Engineer: The target is an alpha-glucosidase C-terminal domain-containing protein from Faecalibacillus.

Target sequence: MTLGKYELIMKDDENIYAYKRLYKDEEMIVYCNFSNQEVSYDASILKNEKILIQNYEKHQKGTLKPYESIVFYQKSRA

Starting nanobody, numbered sequentially: QVQLQESGGGLVQAGGSLRLSCAASGNPDLIGLLGWYRQAPGKEREFVAAITYNGRTKYADSVKGRFTISRDNAKNTVYLQMNSLKPEDTAVYYCASLFGLYWGQGTQVTVSS

A model of the two together, with the target as the first chain:
Amino acid sequence: MTLGKYELIMKDDENIYAYKRLYKDEEMIVYCNFSNQEVSYDASILKNEKILIQNYEKHQKGTLKPYESIVFYQKSRA
Amino acid sequence: QVQLQESGGGLVQAGGSLRLSCAASGNPDLIGLLGWYRQAPGKEREFVAAITYNGRTKYADSVKGRFTISRDNAKNTVYLQMNSLKPEDTAVYYCASLFGLYWGQGTQVTVSS
């Protein structure tokens, strides 16, 4: 049951809080930029993602605007 | 989706304290980051504090040392303990998830001098 909890990613980044939630063969991936500056994230874990919800009108993959939050959905690798 | 319900607002004298609560319900995947914003009359909504599921916090400079955010993950509830209140803290306080993907209805805090 611990696999249904928040799995942190990018734990060493001072500006980004990010996590995954796993459901069988699906996953949600959340990125939040805690800073007032544009920051980059490693998008390589996003293979066949779709955006579920975001607080900006558009998202540029690999980049988070100030205080941007975005939620991705994709099929799990496992 | 997510529903956020604030409580605990009211009228308090300067120097006093209040504790706000925000109960979150709905999709648990979307409450990994919860926080508080506030909006005073004639001003833009401003960030106050945020807390992650694992307890990492961020505060606006104007409230550091006076406000404390905490959460009870078993109840999906976030709290804002507001101490040493000033008239400048008067505002409607809004609970938000994921930096504003979802918002509560707001609770009024009024600090009299």
């Amino acid at each position: 049951m611990t696999l249904g909890k928040y799995e942190l990613i990018m734990k060493d980044d001072e500006n980004i809080y990010a996590y995954k939630r796993l459901y069988k063969d699906e996953e949600m991936i959340v990125y939040c930029n805690f800073s007032n500056q544009e920051v980059s994230y490693d998008a390589s874990i996003l293979k066949n993602e779709k955006i579920l919800i975001q607080n900006y009108e558009k998202h540029q993959k690999g980049t988070l605007k100030p205080y941007e939050s975005i939620v991705f959905y994709q099929k799990s690798r496992a | 989706q997510v529903q956020l319900q604030e409580s605990g607002g009211g009228l308090v004298q300067a120097g006093g304290s209040l504790r706000l609560s925000c109960a979150a319900s709905g999709n648990p995947d979307l409450i990994g980051l919860l926080g508080w914003y506030r909006q005073a009359p004639g001003k833009e909504r401003e960030f106050v504090a945020a807390i992650t599921y694992n307890g990492r916090t961020k505060y606006a400079d104007s409230v550091k040392g006076r406000f404390t955010i905490s959460r009870d993950n078993a109840k999906n509830t976030v709290y804002l303990q507001m101490n040493s209140l000033k008239p400048e803290d008067t505002a409607v306080y809004y609970c938000a998830s994921l930096f504003g993907l979802y918002w509560g209805q707001g609770t009024q805090v009024t600090v009299s001098s």

Analyst: All structures and binding outcomes here are computed predictions, not measurements.

Engineer: What does L98P do in the binder's CDR3?

Analyst: Computed binding goes down. Leu98 touches target Val30 and makes a backbone hydrogen bond to target Ser69, while the variant has no reliable placement. Proline lacks an amide hydrogen and constrains the backbone, which may disrupt that pairing.

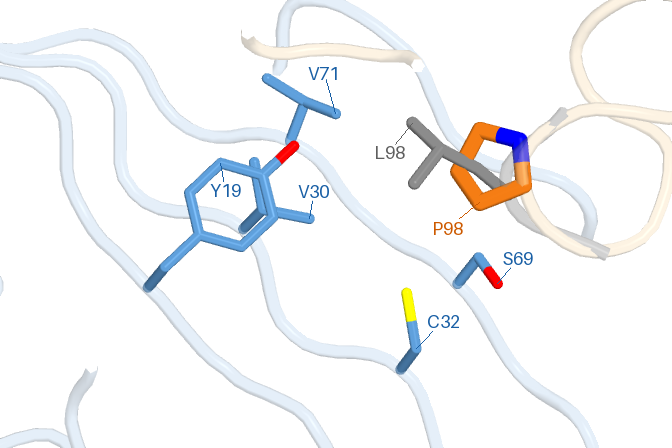
L98P near target Val30 and Ser69, with the old side chain gray, the new one orange and target residues blue. Dashes in these pictures mark polar contacts in a single prediction; only those that persist from model to model count as bonds in the text.

Engineer: What about T52H in CDR2, with F99I and L101Q in CDR3?

Analyst: That comes out behind in the prediction. Originally, Thr52 meets target Tyr17 and Phe34, Phe99 covers target Cys32, Phe34 and Tyr67, and Leu101 lies along target Ile53, Gln54, Asn55 and Ser69. The new pose is uncertain, so no single replacement can be blamed.

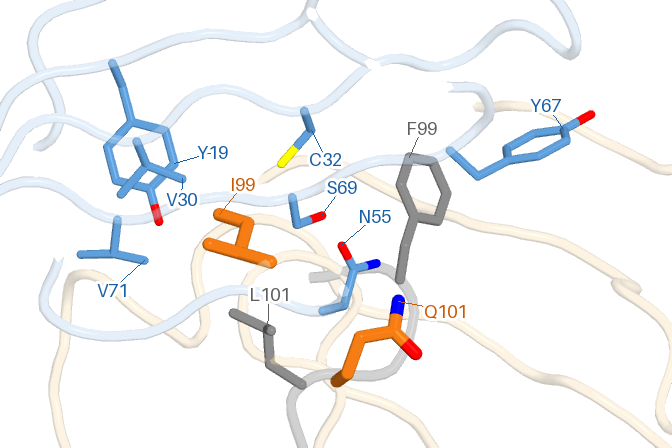
F99I and L101Q, laid onto the earlier pose, near target Cys32, Tyr67 and Ser69.

Engineer: And L30I in CDR1, N54K in CDR2 and L101P?

Analyst: Predicted affinity is lower. Leu30 normally touches target Val71, and Asn54 target Leu8. The variant's contacts are unreliable, though proline at 101 could distort CDR3.

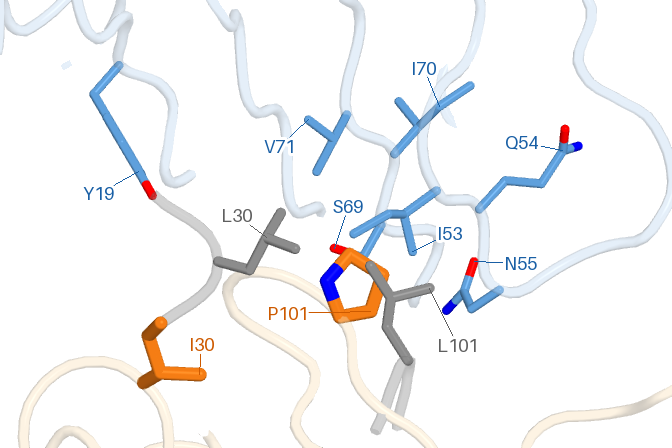
L101P and L30I near target Ile53, Ser69 and Val71.

Engineer: How do Y53W in CDR2 and F99L fare?

Analyst: Computed binding is essentially unchanged, so the starting design stays. Trp53 touches target Tyr6 as tyrosine did. Leu99 still covers target Cys32, Phe34 and Tyr67, but loses the backbone bond to target Asn55. That patch seems not to require an aromatic partner.

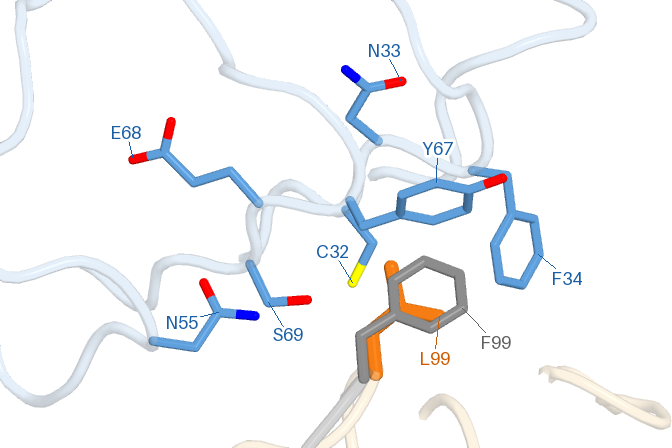
F99L beside target Cys32, Phe34 and Tyr67.

Engineer: Suppose we combine L33F, Y53H and Y102W, one in each CDR?

Analyst: The modelled interaction gets weaker. Leu33 sits against target Cys32 and Phe34, Tyr53 against target Tyr6, and Tyr102 against target Ile53. Larger rings at 33 and 102 might crowd these sites, but the new pose is too doubtful to tell.

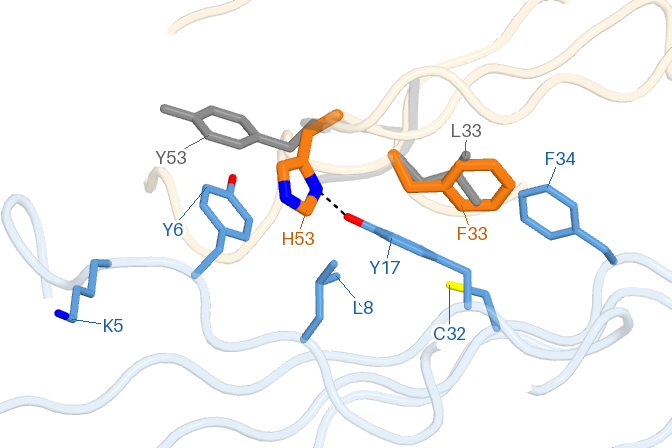
L33F and Y53H near target Tyr6, Cys32 and Phe34.

Engineer: What happens with Y53E, F99L and L101E?

Analyst: Computed binding goes down, and no dependable pose emerges. Leu99 was tolerated earlier, so suspicion falls on the glutamates. A charge at 101, beside target Ile53, could be costly to shield from water.

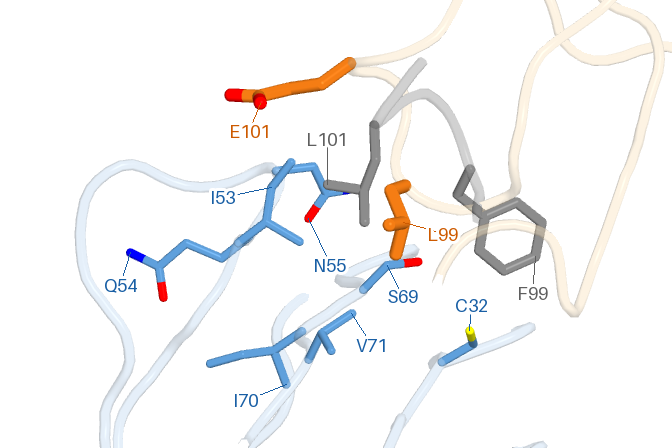
F99L and L101E, overlaid on the earlier pose, near target Cys32, Ile53 and Ser69.

Engineer: What does G32Y do in CDR1?

Analyst: Predicted affinity is higher, making this the best design so far. Gly32 offered only backbone hydrogen bonds to target Tyr6 and Tyr19. Tyr32 instead nestles against target Tyr6, Tyr17, Tyr19 and Arg21, and hydrogen-bonds to that arginine. Filling this aromatic patch apparently outweighs losing the glycine's bonds and another from binder Pro28 to target Tyr6.

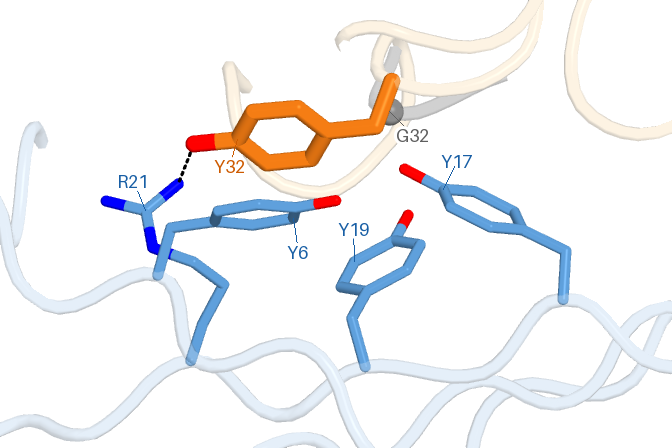
G32Y among target Tyr6, Tyr17, Tyr19 and Arg21.

Engineer: On that design, what about D29L in CDR1, R56V in CDR2 and L98F?

Analyst: It comes out far behind in the prediction, without a trustworthy pose. Asp29 forms a salt bridge with target Arg21, and Arg56 hydrogen-bonds to the backbone of target Glu14 and Ile16. Hydrocarbon side chains can do neither. Leu98 changes too, so the cause cannot be separated.

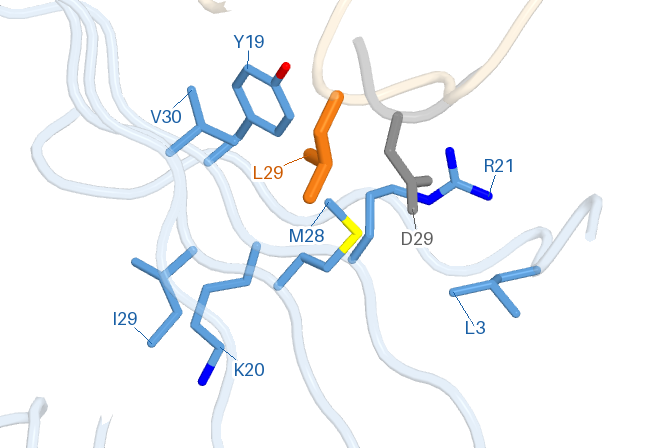
D29L, superimposed on the earlier pose, near target Tyr19, Arg21 and Met28.

Engineer: And K58R in CDR2?

Analyst: Predicted affinity holds about level, so Lys58 stays. The lysine touches target Phe34 and bonds to its backbone. Arginine still touches that ring but bonds to target Tyr67 instead, seemingly an even trade.

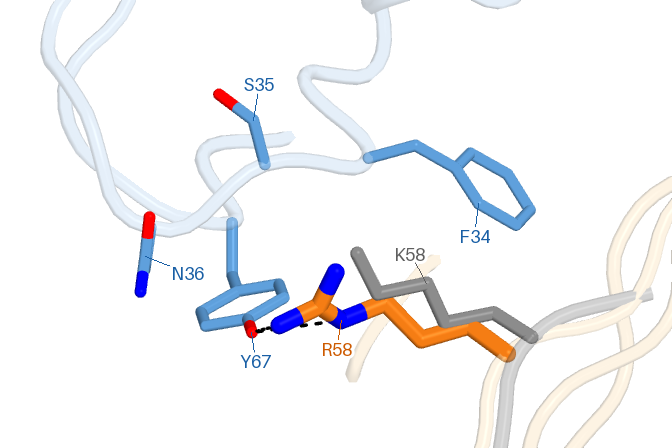
K58R beside target Phe34 and Tyr67.

Engineer: How does N54F fare?

Analyst: The modelled interaction gets weaker. Asn54 only grazes target Leu8 and Tyr17, whereas Phe54 rests against target Tyr6. The contacts do not explain the drop.

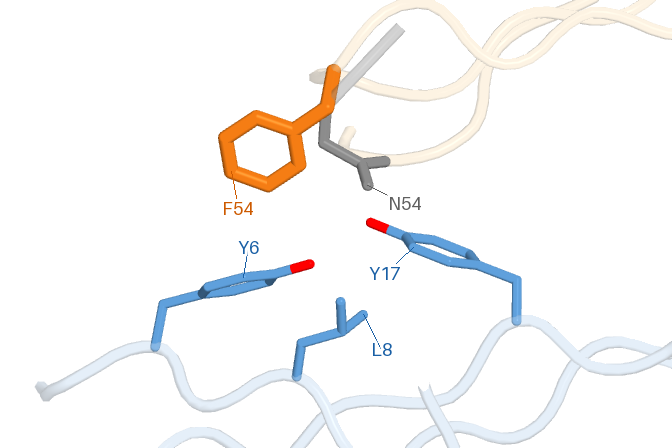
N54F near target Tyr6, Leu8 and Tyr17.

Engineer: What about Y32F with R56H?

Analyst: That pair is inferior by the score. Phe32 keeps touching target Tyr6, Tyr19 and Arg21, but loses target Tyr17 and the hydrogen bond to Arg21. The shorter His56 makes no lasting contact, giving up the bonds to the target backbone. Either loss could matter.

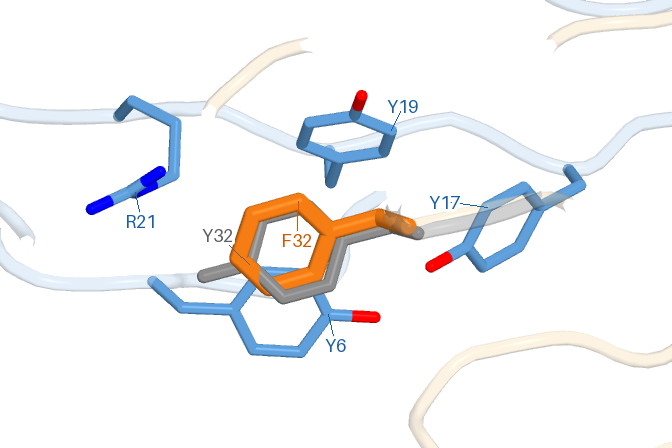
Y32F among target Tyr6, Tyr17, Tyr19 and Arg21.

Engineer: And D29N with L101R?

Analyst: Computed binding goes down. Asn29 keeps the backbone bond to target Tyr19, but the salt bridge with target Arg21 becomes a neutral hydrogen bond. Arg101 bonds to the backbone of target Gln54 and leaves target Ser69. The lost charge pair or the added charge near target Ile53 may be responsible.

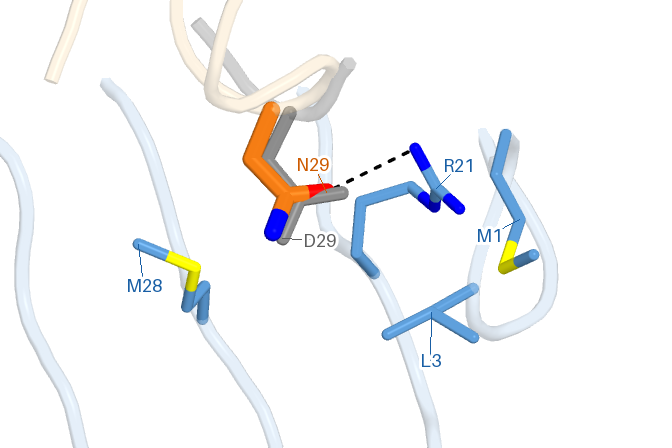
D29N beside target Arg21 and Met28.

Engineer: What does L98I do alone?

Analyst: Predicted affinity is much lower. Ile98 keeps the backbone bond to target Ser69 and now touches that residue, while binder Leu101 loses it and binder Leu30 moves from target Val71 to Ile53. Branching next to the backbone may displace neighbours, though these shifts hardly explain so large a fall.

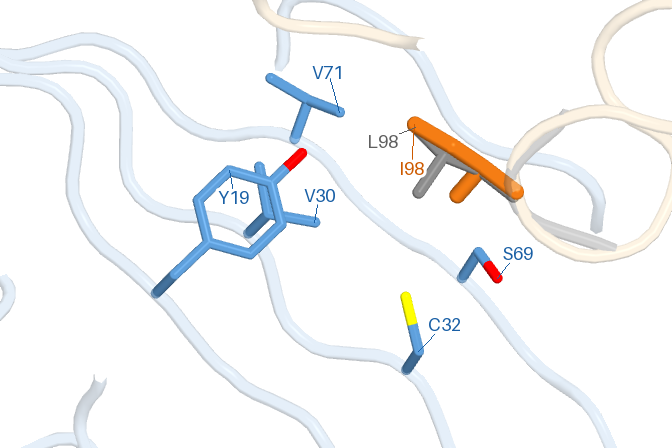
L98I near target Val30, Ser69 and Val71.

Engineer: How about N54E with F99L?

Analyst: This comes out ahead in the prediction and becomes the best design so far. Where asparagine barely reached the target, Glu54 touches target Tyr6 and Leu8 and hydrogen-bonds to Tyr6. Leu99 preserves the phenylalanine's contacts, and binder Leu98 gains target Cys32, although binder Arg56 loses its bond to target Glu14. A carboxylate suits a tyrosine hydroxyl, but neither replacement appears alone, so they share the credit.

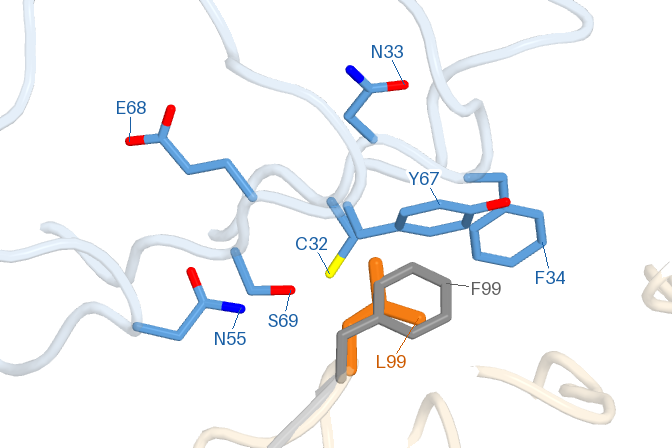
F99L near target Cys32, Phe34, Asn55 and Tyr67.

Engineer: From there, what do Y32R and K58R do?

Analyst: The modelled interaction gets stronger, and both carry forward. Arg32 lies against target Tyr6, Tyr17 and Tyr19, hydrogen-bonding to Tyr17 and dropping the tyrosine's contact with target Arg21. Its flat, charged tip plausibly suits these rings. Arg58 keeps the lysine's bond to the backbone of target Glu14 and adds one to that of Phe34. Target Tyr6 switches from binder Glu54 to Asp29. K58R was neutral earlier, which hints at Arg32, but the background has changed.

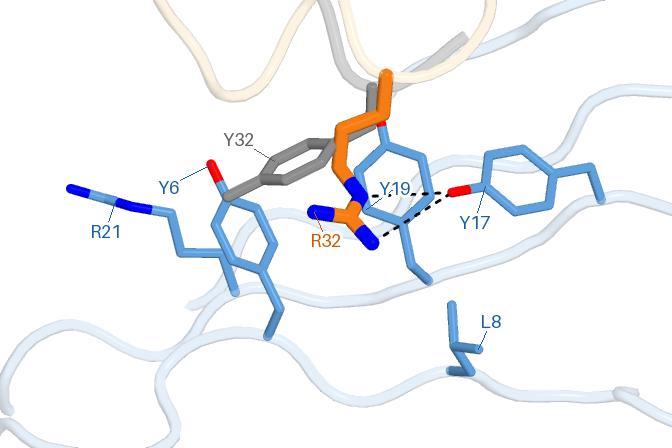
Y32R among target Tyr6, Tyr17, Tyr19 and Arg21.

Engineer: What about I51M and Y53E in CDR2, with L101I?

Analyst: Computed binding goes up, so all three stay. Position 51 has no stable target contact before or after, Glu53 skims target Tyr17 as tyrosine did, and Ile101 keeps the leucine's partners. Elsewhere, binder Glu54 regains its bond to target Tyr6 as Asp29 lets go, and binder Arg58 bonds to target Asn15. The benefit may be indirect and cannot be assigned to one replacement.

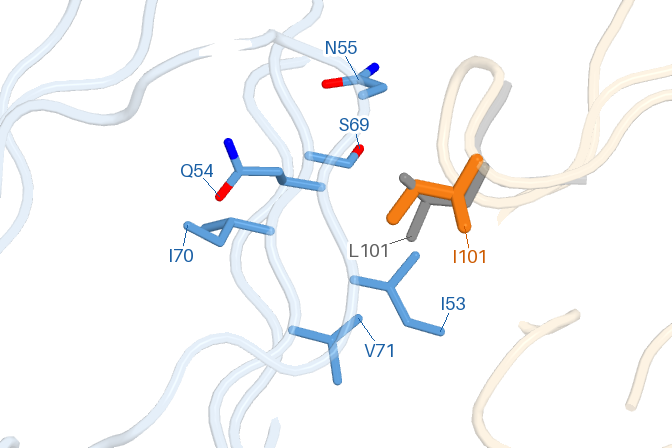
L101I along target Ile53, Gln54, Asn55 and Ser69.

Engineer: Which design is best overall?

Analyst: That one, carrying G32R, I51M, Y53E, N54E, K58R, F99L and L101I. Its predicted affinity is far higher than the start's, and its interface is modelled with confidence.

Final sequence: QVQLQESGGGLVQAGGSLRLSCAASGNPDLIRLLGWYRQAPGKEREFVAAMTEEGRTRYADSVKGRFTISRDNAKNTVYLQMNSLKPEDTAVYYCASLLGIYWGQGTQVTVSS

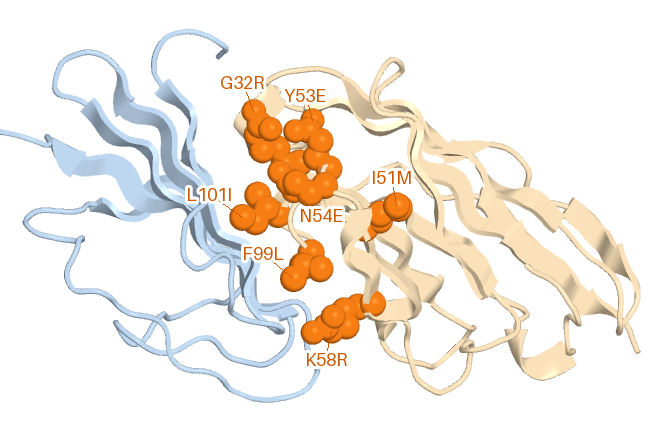
The whole final complex, with the target pale blue, the binder pale orange and side chains that differ from the start as orange spheres.

Engineer: So what does this target want from a binder?

Analyst: The predictions favor a long side chain at binder position 32 that covers target Tyr6, Tyr17 and Tyr19 and can hydrogen-bond. Tyrosine serves, and arginine features in the best design despite the like charge of target Arg21 nearby. Around it, they favor Asp29 pairing with target Arg21, Glu54 bonding to target Tyr6 and Tyr17, and Arg56 and Arg58 reaching the target loop around Glu14.

In CDR3 they favor hydrophobic side chains: leucine at 98 by target Cys32, leucine or phenylalanine at 99 against target Phe34 and Tyr67, and isoleucine or leucine at 101 by target Ile53. The backbone at 98 and 99 bonds to target Ser69 and Asn55.

They argue most directly against proline or isoleucine at 98 and phenylalanine at 54. Removing the charge at 29, replacing Arg56, or putting a polar residue or proline at 101 also looks unfavorable, though that evidence comes only from combined replacements.